# Mutations in a minibinder directed at an unannotated Actinomycetes protein

The target was an unannotated protein from Actinomycetes, or possibly one domain of it.

Target sequence: MTVAALGVNYRTPQEIMDVAEPVIRAALPDANVPTSIRRTGVPVEYGDVASLSTVLADWLGSTTGGTACVIGDPTFRQSDRISSLTPQLAKGLEFDLVVLIDPDSFGSGIAGAVDTYVAMTRATGLLVILTSSQRERIE

Starting minibinder, 64 residues: EEEFFRRNEEELRRYFRQFLRALERTGDEPTRETIEAFFEIQDLPPDPEFLELFEEMLREYLSS

Here is the predicted structure of the unmutated complex.
Amino acid sequence: MTVAALGVNYRTPQEIMDVAEPVIRAALPDANVPTSIRRTGVPVEYGDVASLSTVLADWLGSTTGGTACVIGDPTFRQSDRISSLTPQLAKGLEFDLVVLIDPDSFGSGIAGAVDTYVAMTRATGLLVILTSSQRERIE
Amino acid sequence: EEEFFRRNEEELRRYFRQFLRALERTGDEPTRETIEAFFEIQDLPPDPEFLELFEEMLREYLSS
């Protein structure tokens, strides 16, 4: 039994929950979304997938500890402090930084919304959402 | 055993209505995968008995 089953979230910052809750409620209006007890002052960041290496380099340079996860790019090669996972494989884990790659492509419907929500809520410090789909779909 | 199920029937029907509402909003097919995702978000135990009950309720709903 985890503390999350009590409707309180001790790890995911409210700034991240504010982004994650609308995602899950669009598919499941009655979703059980726990209340976060943390506010860090760190907003969710957005950018282009071309920024991935810069985002990771900046994070590695800003701290010598902690872990990160890139979710949504199966070609990304993991390293000592940076995992490369699917939303399903990240379930139950947590990371100081989570970078989502093209989360619109995580799937549709209930399962897709759940996968996106789960991926977002693995972050305990910073969530970065990177997209590329608009440029690639110009044709 | 039967008294346990009677006491939980109202709660199970509530979750089932929530699940149907989610299917309507998303247009999803009601597969085992979809039910499992719903259970995960609602913190429902993914016990085979509960999953089978949801599938049974779906079959009854779809056959009406």

All structures and effects on binding were computed rather than measured, and reflect how a structure prediction model judged the interface.

## Contacts around target Asp30 and Ile110

The first mutant carried phenylalanine in place of Arg21, a residue on the binder's first helix that lay against target Pro29 and formed a salt bridge with target Asp30. Predicted binding was weaker than for the starting design, which remained the reference. The ring still met Pro29 but could not pair with the carboxylate, so the lost charge was the likely cost.

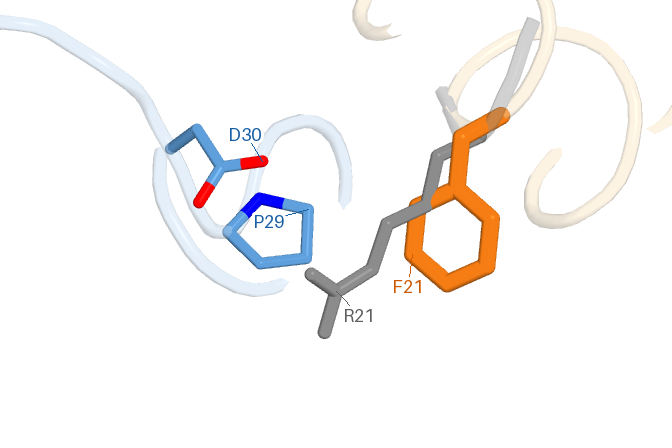
Phenylalanine (orange) in place of Arg21 (gray), with target Pro29 and Asp30 in blue. The close-ups each come from a single predicted structure, whose polar contacts are dashed; the discussion ignores those that don't recur across predictions.

Methionine was then put in place of Gln42, on the binder's second helix. The glutamine touched target Ala31 and hydrogen-bonded to the backbone of target Asp30 and Asn32. The predicted effect was strongly negative, and the mutant could not be placed reliably on the target. Methionine has a similar reach but no amide, which suggested that the hydrogen bonds mattered.

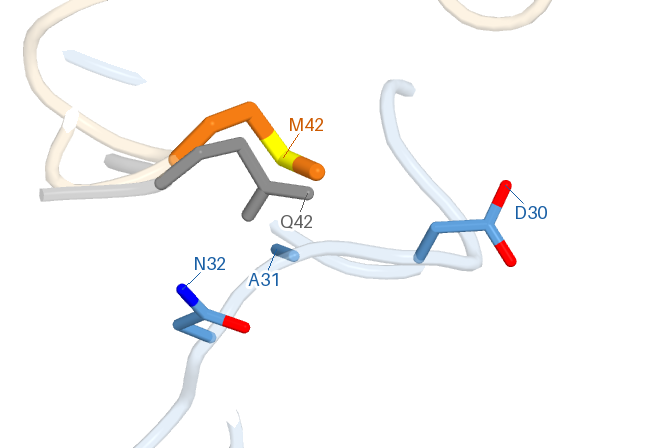
Methionine in place of Gln42, with target Asp30, Ala31 and Asn32.

Earlier on the same helix, lysine in place of Thr34 altered a contact with target Ile110. This mutation was expected to reduce affinity. The lysine still reached Ile110, but the binder shifted toward target Leu6, giving up the Arg21 salt bridge and the contact of its Ala22 with target Leu28. A long, charged side chain may have been awkward beside the nonpolar isoleucine.

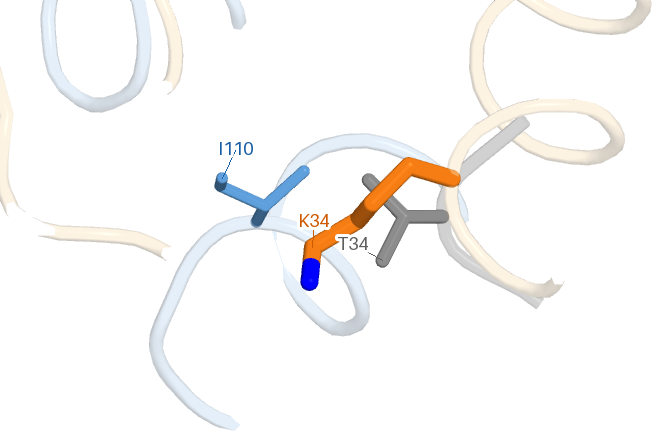
Lysine in place of Thr34 beside target Ile110, with the old binder laid onto the new pose.

Leucine in place of Phe50 changed a residue on the binder's third helix that had no persistent contact with the target. The mutation was predicted to be harmful. Leucine made no steady contact either, yet the binder moved, bringing its Phe4 and Leu12 against target Leu6 and losing the salt bridge to target Asp30. The effect was presumably indirect, perhaps through packing between the binder's helices.

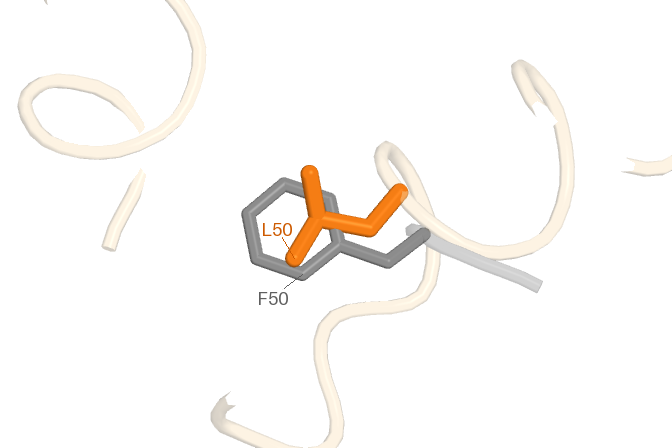
Leucine in place of Phe50, with the old binder laid onto the new pose and no target residue close enough to draw.

Another mutant had isoleucine in place of Gln42, whose amide bonded to the target loop running from Asp30 to Asn32. Predicted binding was much weaker, and no dependable pose emerged. An isoleucine side chain cannot form hydrogen bonds, so it probably left the polar backbone groups of this loop without a partner.

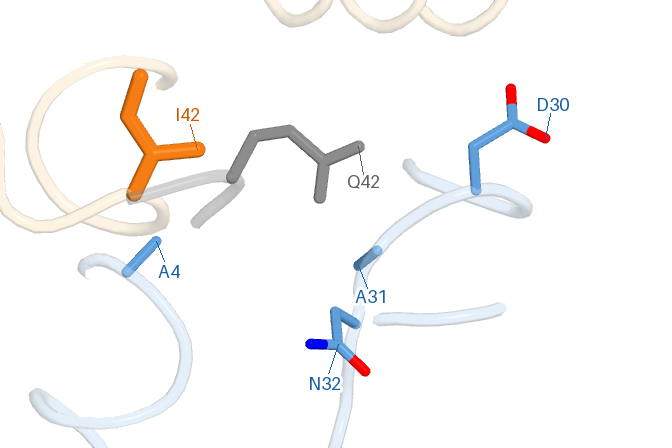
Isoleucine in place of Gln42, with target Ala4, Asp30, Ala31 and Asn32.

Isoleucine was also tried in place of Thr26, which sat at the end of the binder's first helix against target Ala27 and Gly109. The predicted effect was negative. The new residue kept both neighbours and added target Ile110, while binder Ala22 lost touch with target Leu28. The extra bulk may have gained one contact at the expense of the fit nearby.

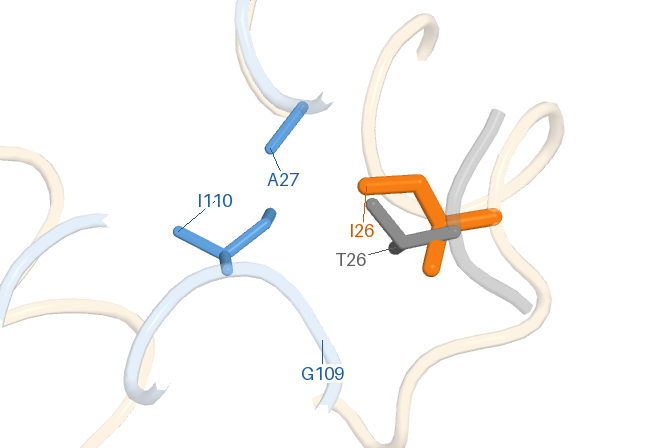
Isoleucine in place of Thr26, with target Ala27, Gly109 and Ile110.

Arginine in place of Gln42 introduced a charged group where the amide had met the backbone of target Asp30 and Asn32. It was expected to reduce affinity greatly, and the bound arrangement became uncertain. Arginine donates hydrogen bonds readily, but it is longer than glutamine and lacks a side-chain acceptor. Polarity alone therefore seemed insufficient at this site.

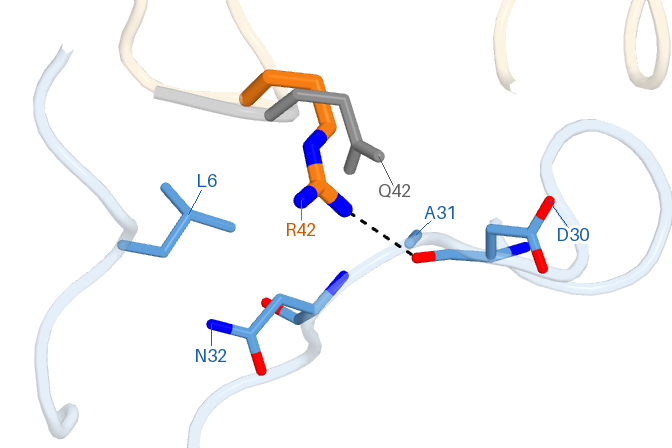
Arginine in place of Gln42, with target Leu6, Asp30, Ala31 and Asn32.

## The nonpolar surface around target Leu28 and Val114

The next mutant had isoleucine in place of Phe38, a residue of the binder's second helix that rested on target Leu28. The mutation was predicted to be very harmful, and the complex could not be modelled with confidence. A smaller, β-branched side chain probably failed to fill the space left by the ring, whether at the interface or within the binder itself.

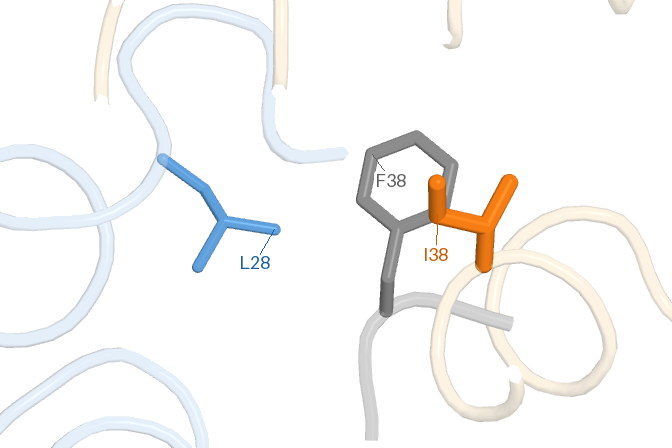
Isoleucine in place of Phe38 beside target Leu28, with the mutant laid onto the earlier design's pose.

At the adjacent binder position, leucine was put in place of Ala37, which touched Ala111 and Val114 on a target helix. Predicted binding was stronger. Leucine preserved those contacts and extended to target Ile110, probably burying nonpolar surface that a methyl group could not reach. This mutant became the reference, and Leu37 was carried forward.

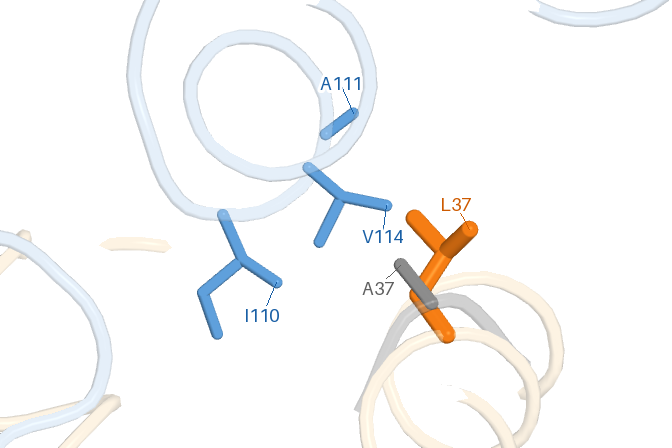
Leucine in place of Ala37, with target Ile110, Ala111 and Val114.

In the loop between the binder's first and second helices, leucine was introduced in place of Asp28. The aspartate lay against target Gly109 and Ile110 and hydrogen-bonded to the backbone of the latter. The predicted effect was strongly negative, with no trustworthy pose. Backbone amides at the start of a helix, where Ile110 sat, are good partners for a carboxylate, and leucine presumably could not take over that role.

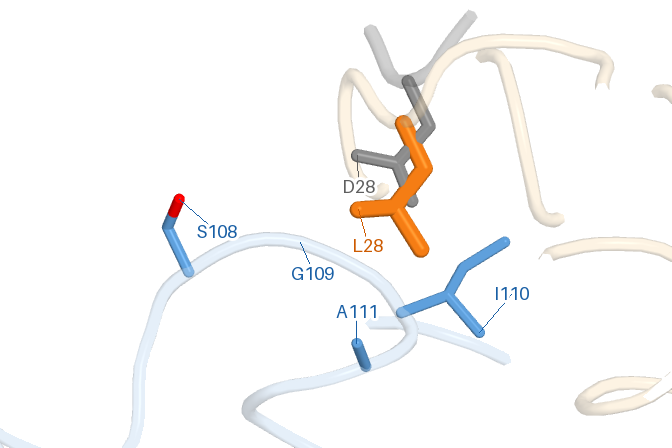
Leucine in place of binder Asp28 near target Ser108 to Ala111, with the mutant laid onto the earlier design's pose.

## The margins of the interface

Valine in place of Arg7 changed an early residue of the binder's first helix that made no lasting contact with the target. The mutation was predicted to be harmless, though it offered no clear gain and was not retained. Valine also stayed out of the interface, which probably explained the indifference to charge and size.

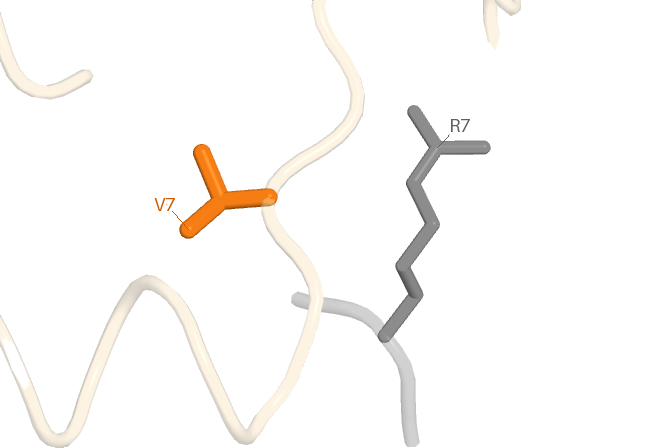
Valine in place of Arg7, with the old binder laid onto the new pose and no target residue near enough to show.

Serine was put in place of Asp43, a binder loop residue that touched target Leu6 and hydrogen-bonded to target Asn32 in the reference. Predicted binding was essentially unchanged, and the aspartate was kept. Serine maintained the Leu6 contact without the hydrogen bond, suggesting that this bond contributed little, perhaps because water could replace it.

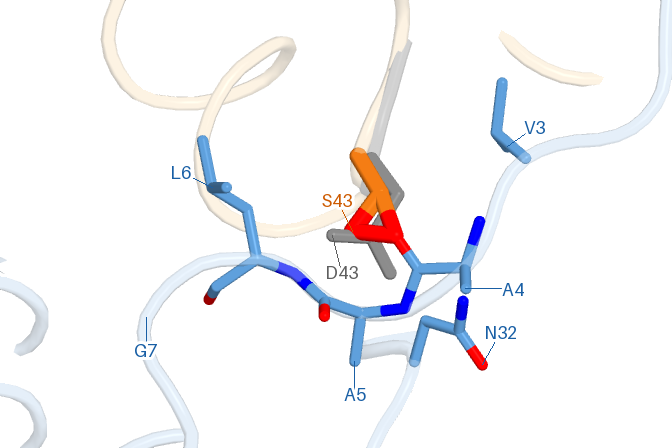
Serine in place of Asp43, with target Val3 to Gly7 and Asn32.

## The pocket beside target Tyr117 and its flanking loops

One mutant carried leucine in place of Ile41, which projected from the binder's second helix into a pocket lined by target Ile24, Leu28, Ala31, Val114 and Tyr117. This exchange was expected to reduce affinity sharply, and it yielded no reliable pose. Because the two residues are isomers of similar hydrophobicity, the pocket appeared to select for shape, including where the side chain branches.

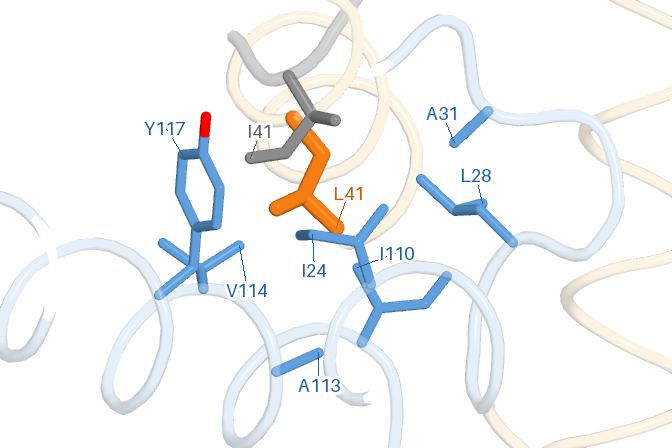
Leucine in place of Ile41, with target residues including Ile24, Leu28, Ala31, Val114 and Tyr117.

Proline was tried in place of Leu37, the binder residue covering target Ile110, Ala111 and Val114. Predicted binding was far weaker. Proline reached only Val114, and the binder shifted so that its Arg21 salt bridge broke and its Arg25 and Thr26 left target Pro29 and Ala27. Besides offering less surface, proline lacks a backbone amide hydrogen and probably distorted the second helix.

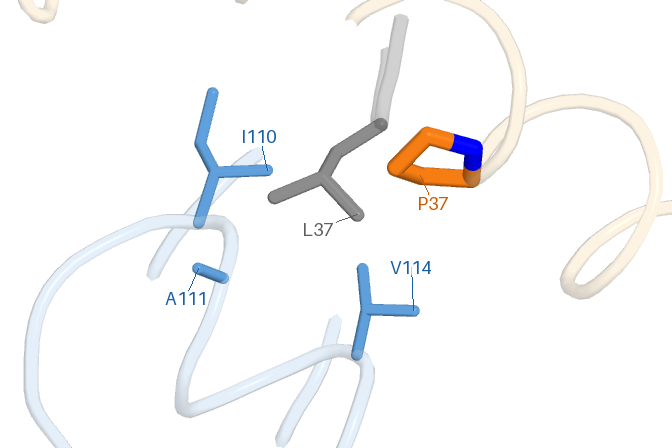
Proline in place of Leu37, with target Ile110, Ala111 and Val114.

Histidine in place of Gln42 set a polar ring where glutamine had touched target Ala31 and bonded to the backbone on either side. The mutation was predicted to be very harmful. In a displaced pose, histidine rested on target Asn32 without those hydrogen bonds, and the Arg21 salt bridge was lost. Together with the methionine, isoleucine and arginine mutants, this pointed to a need for the particular length and amide geometry of glutamine.

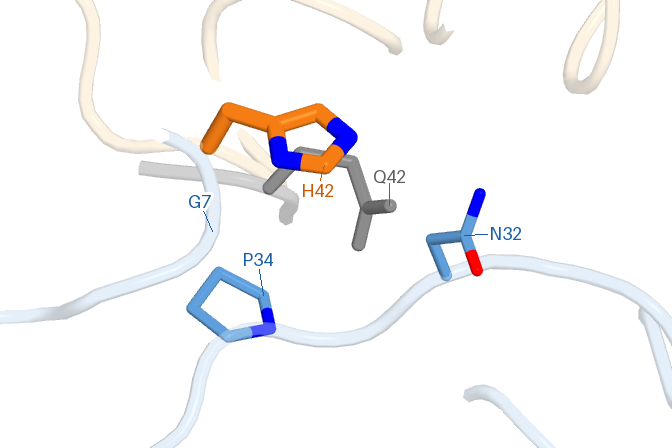
Histidine in place of Gln42 near target Gly7, Asn32 and Pro34, with the old binder laid onto the new pose.

Lysine in place of Asp28 reversed the charge of the binder residue that touched target Gly109 and bonded to the backbone of target Ile110. The predicted effect was negative. Lysine only grazed Ile110, and the binder moved toward target Leu6, losing contacts at target Pro29 and Asp30. The penalty was smaller than with leucine, but neither side chain can accept a hydrogen bond, which was the likely common cause.

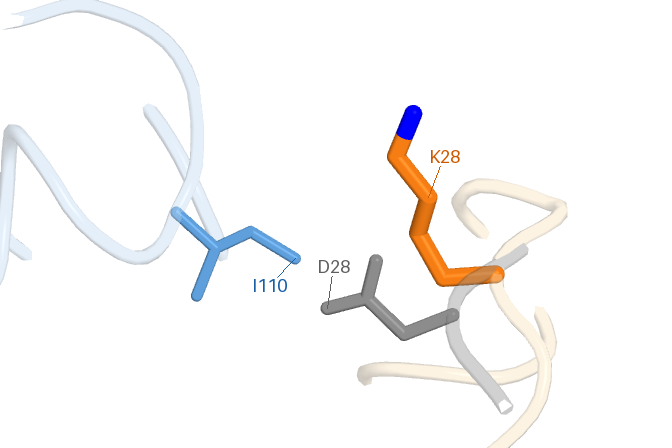
Lysine in place of binder Asp28 beside target Ile110, with the old binder laid onto the new pose.

Phenylalanine in place of Ile41 enlarged the binder residue seated among target Ile24, Leu28, Ala31, Val114 and Tyr117. Predicted binding was much weaker. The ring met the same residues, and a hydrogen bond formed between the backbones of Phe41 and target Asn32. However, binder Ala22 and Phe38 parted from target Leu28, and binder Gln42 from target Ala31. As with leucine, the shape seemed unsuitable, here perhaps because the ring held its neighbours off the surface.

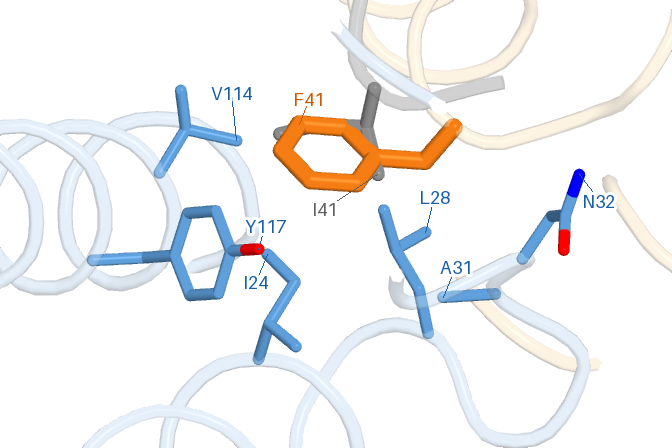
Phenylalanine in place of Ile41, with target Ile24, Leu28, Ala31, Asn32, Val114 and Tyr117.

## Helical positions away from and facing the target

On the binder's first helix, methionine was put in place of Phe16, which had no consistent contact with the target. The mutation was expected to enhance affinity, and this mutant, carrying both Met16 and Leu37, became the reference. Methionine made no steady target contact either, while binder Asp28 lost touch with target Gly109 and binder Phe38 with target Leu28. The contacts did not explain the gain, although a flexible side chain may have eased the binder's internal packing.

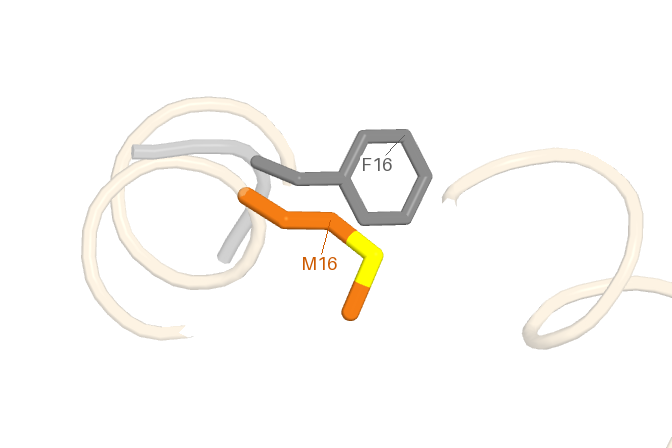
Methionine in place of Phe16, with no target residue close enough to draw.

Alanine in place of Leu37 restored the starting residue in the Met16 background, shortening the side chain that lay on target Ile110, Ala111 and Val114. The predicted effect was negative. Alanine no longer reached Ile110, and new contacts elsewhere, including binder Ala22 with that same residue, did not compensate. This supported the inference that leucine helped by covering more of the target helix.

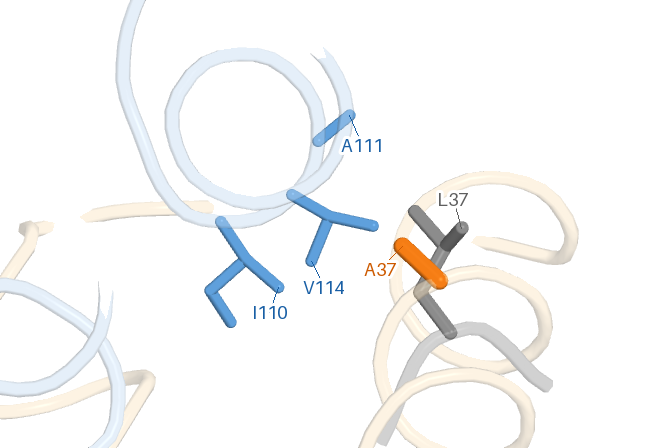
Alanine in place of Leu37, with target Ile110, Ala111 and Val114.

## The interface as a whole

The best design carried methionine in place of Phe16 and leucine in place of Ala37. Its predicted binding was much stronger than that of the starting design, and its interface was modelled with confidence.

Final sequence: EEEFFRRNEEELRRYMRQFLRALERTGDEPTRETIELFFEIQDLPPDPEFLELFEEMLREYLSS

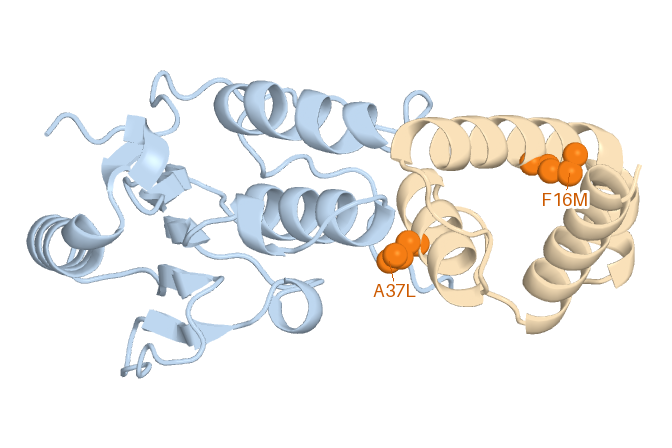
The final complex, with the target in pale blue, the binder in pale orange and the mutated side chains, Met16 and Leu37, as orange spheres.

The predictions favoured a closely fitted nonpolar centre on the binder's second helix: isoleucine at position 41 for the pocket beside target Tyr117, and leucine at 37 to cover target Ile110, Ala111 and Val114. Phenylalanine was preferred to isoleucine at 38, possibly for structural reasons, since its target contact was absent from the best design. Around this centre, they favoured glutamine at 42 for the backbone of target Asp30 and Asn32, aspartate at 28 for the backbone of target Ile110, and arginine at 21 to pair with target Asp30.

Away from the target, methionine was preferred to phenylalanine at binder position 16, and phenylalanine to leucine at 50, while positions 7 and 43 each tolerated the mutation tried. The changes to avoid, on these predictions, were reshaping Ile41, removing the backbone hydrogen bonds or the Arg21 salt bridge, placing proline in the second helix, and putting isoleucine in place of Thr26 or lysine in place of Thr34.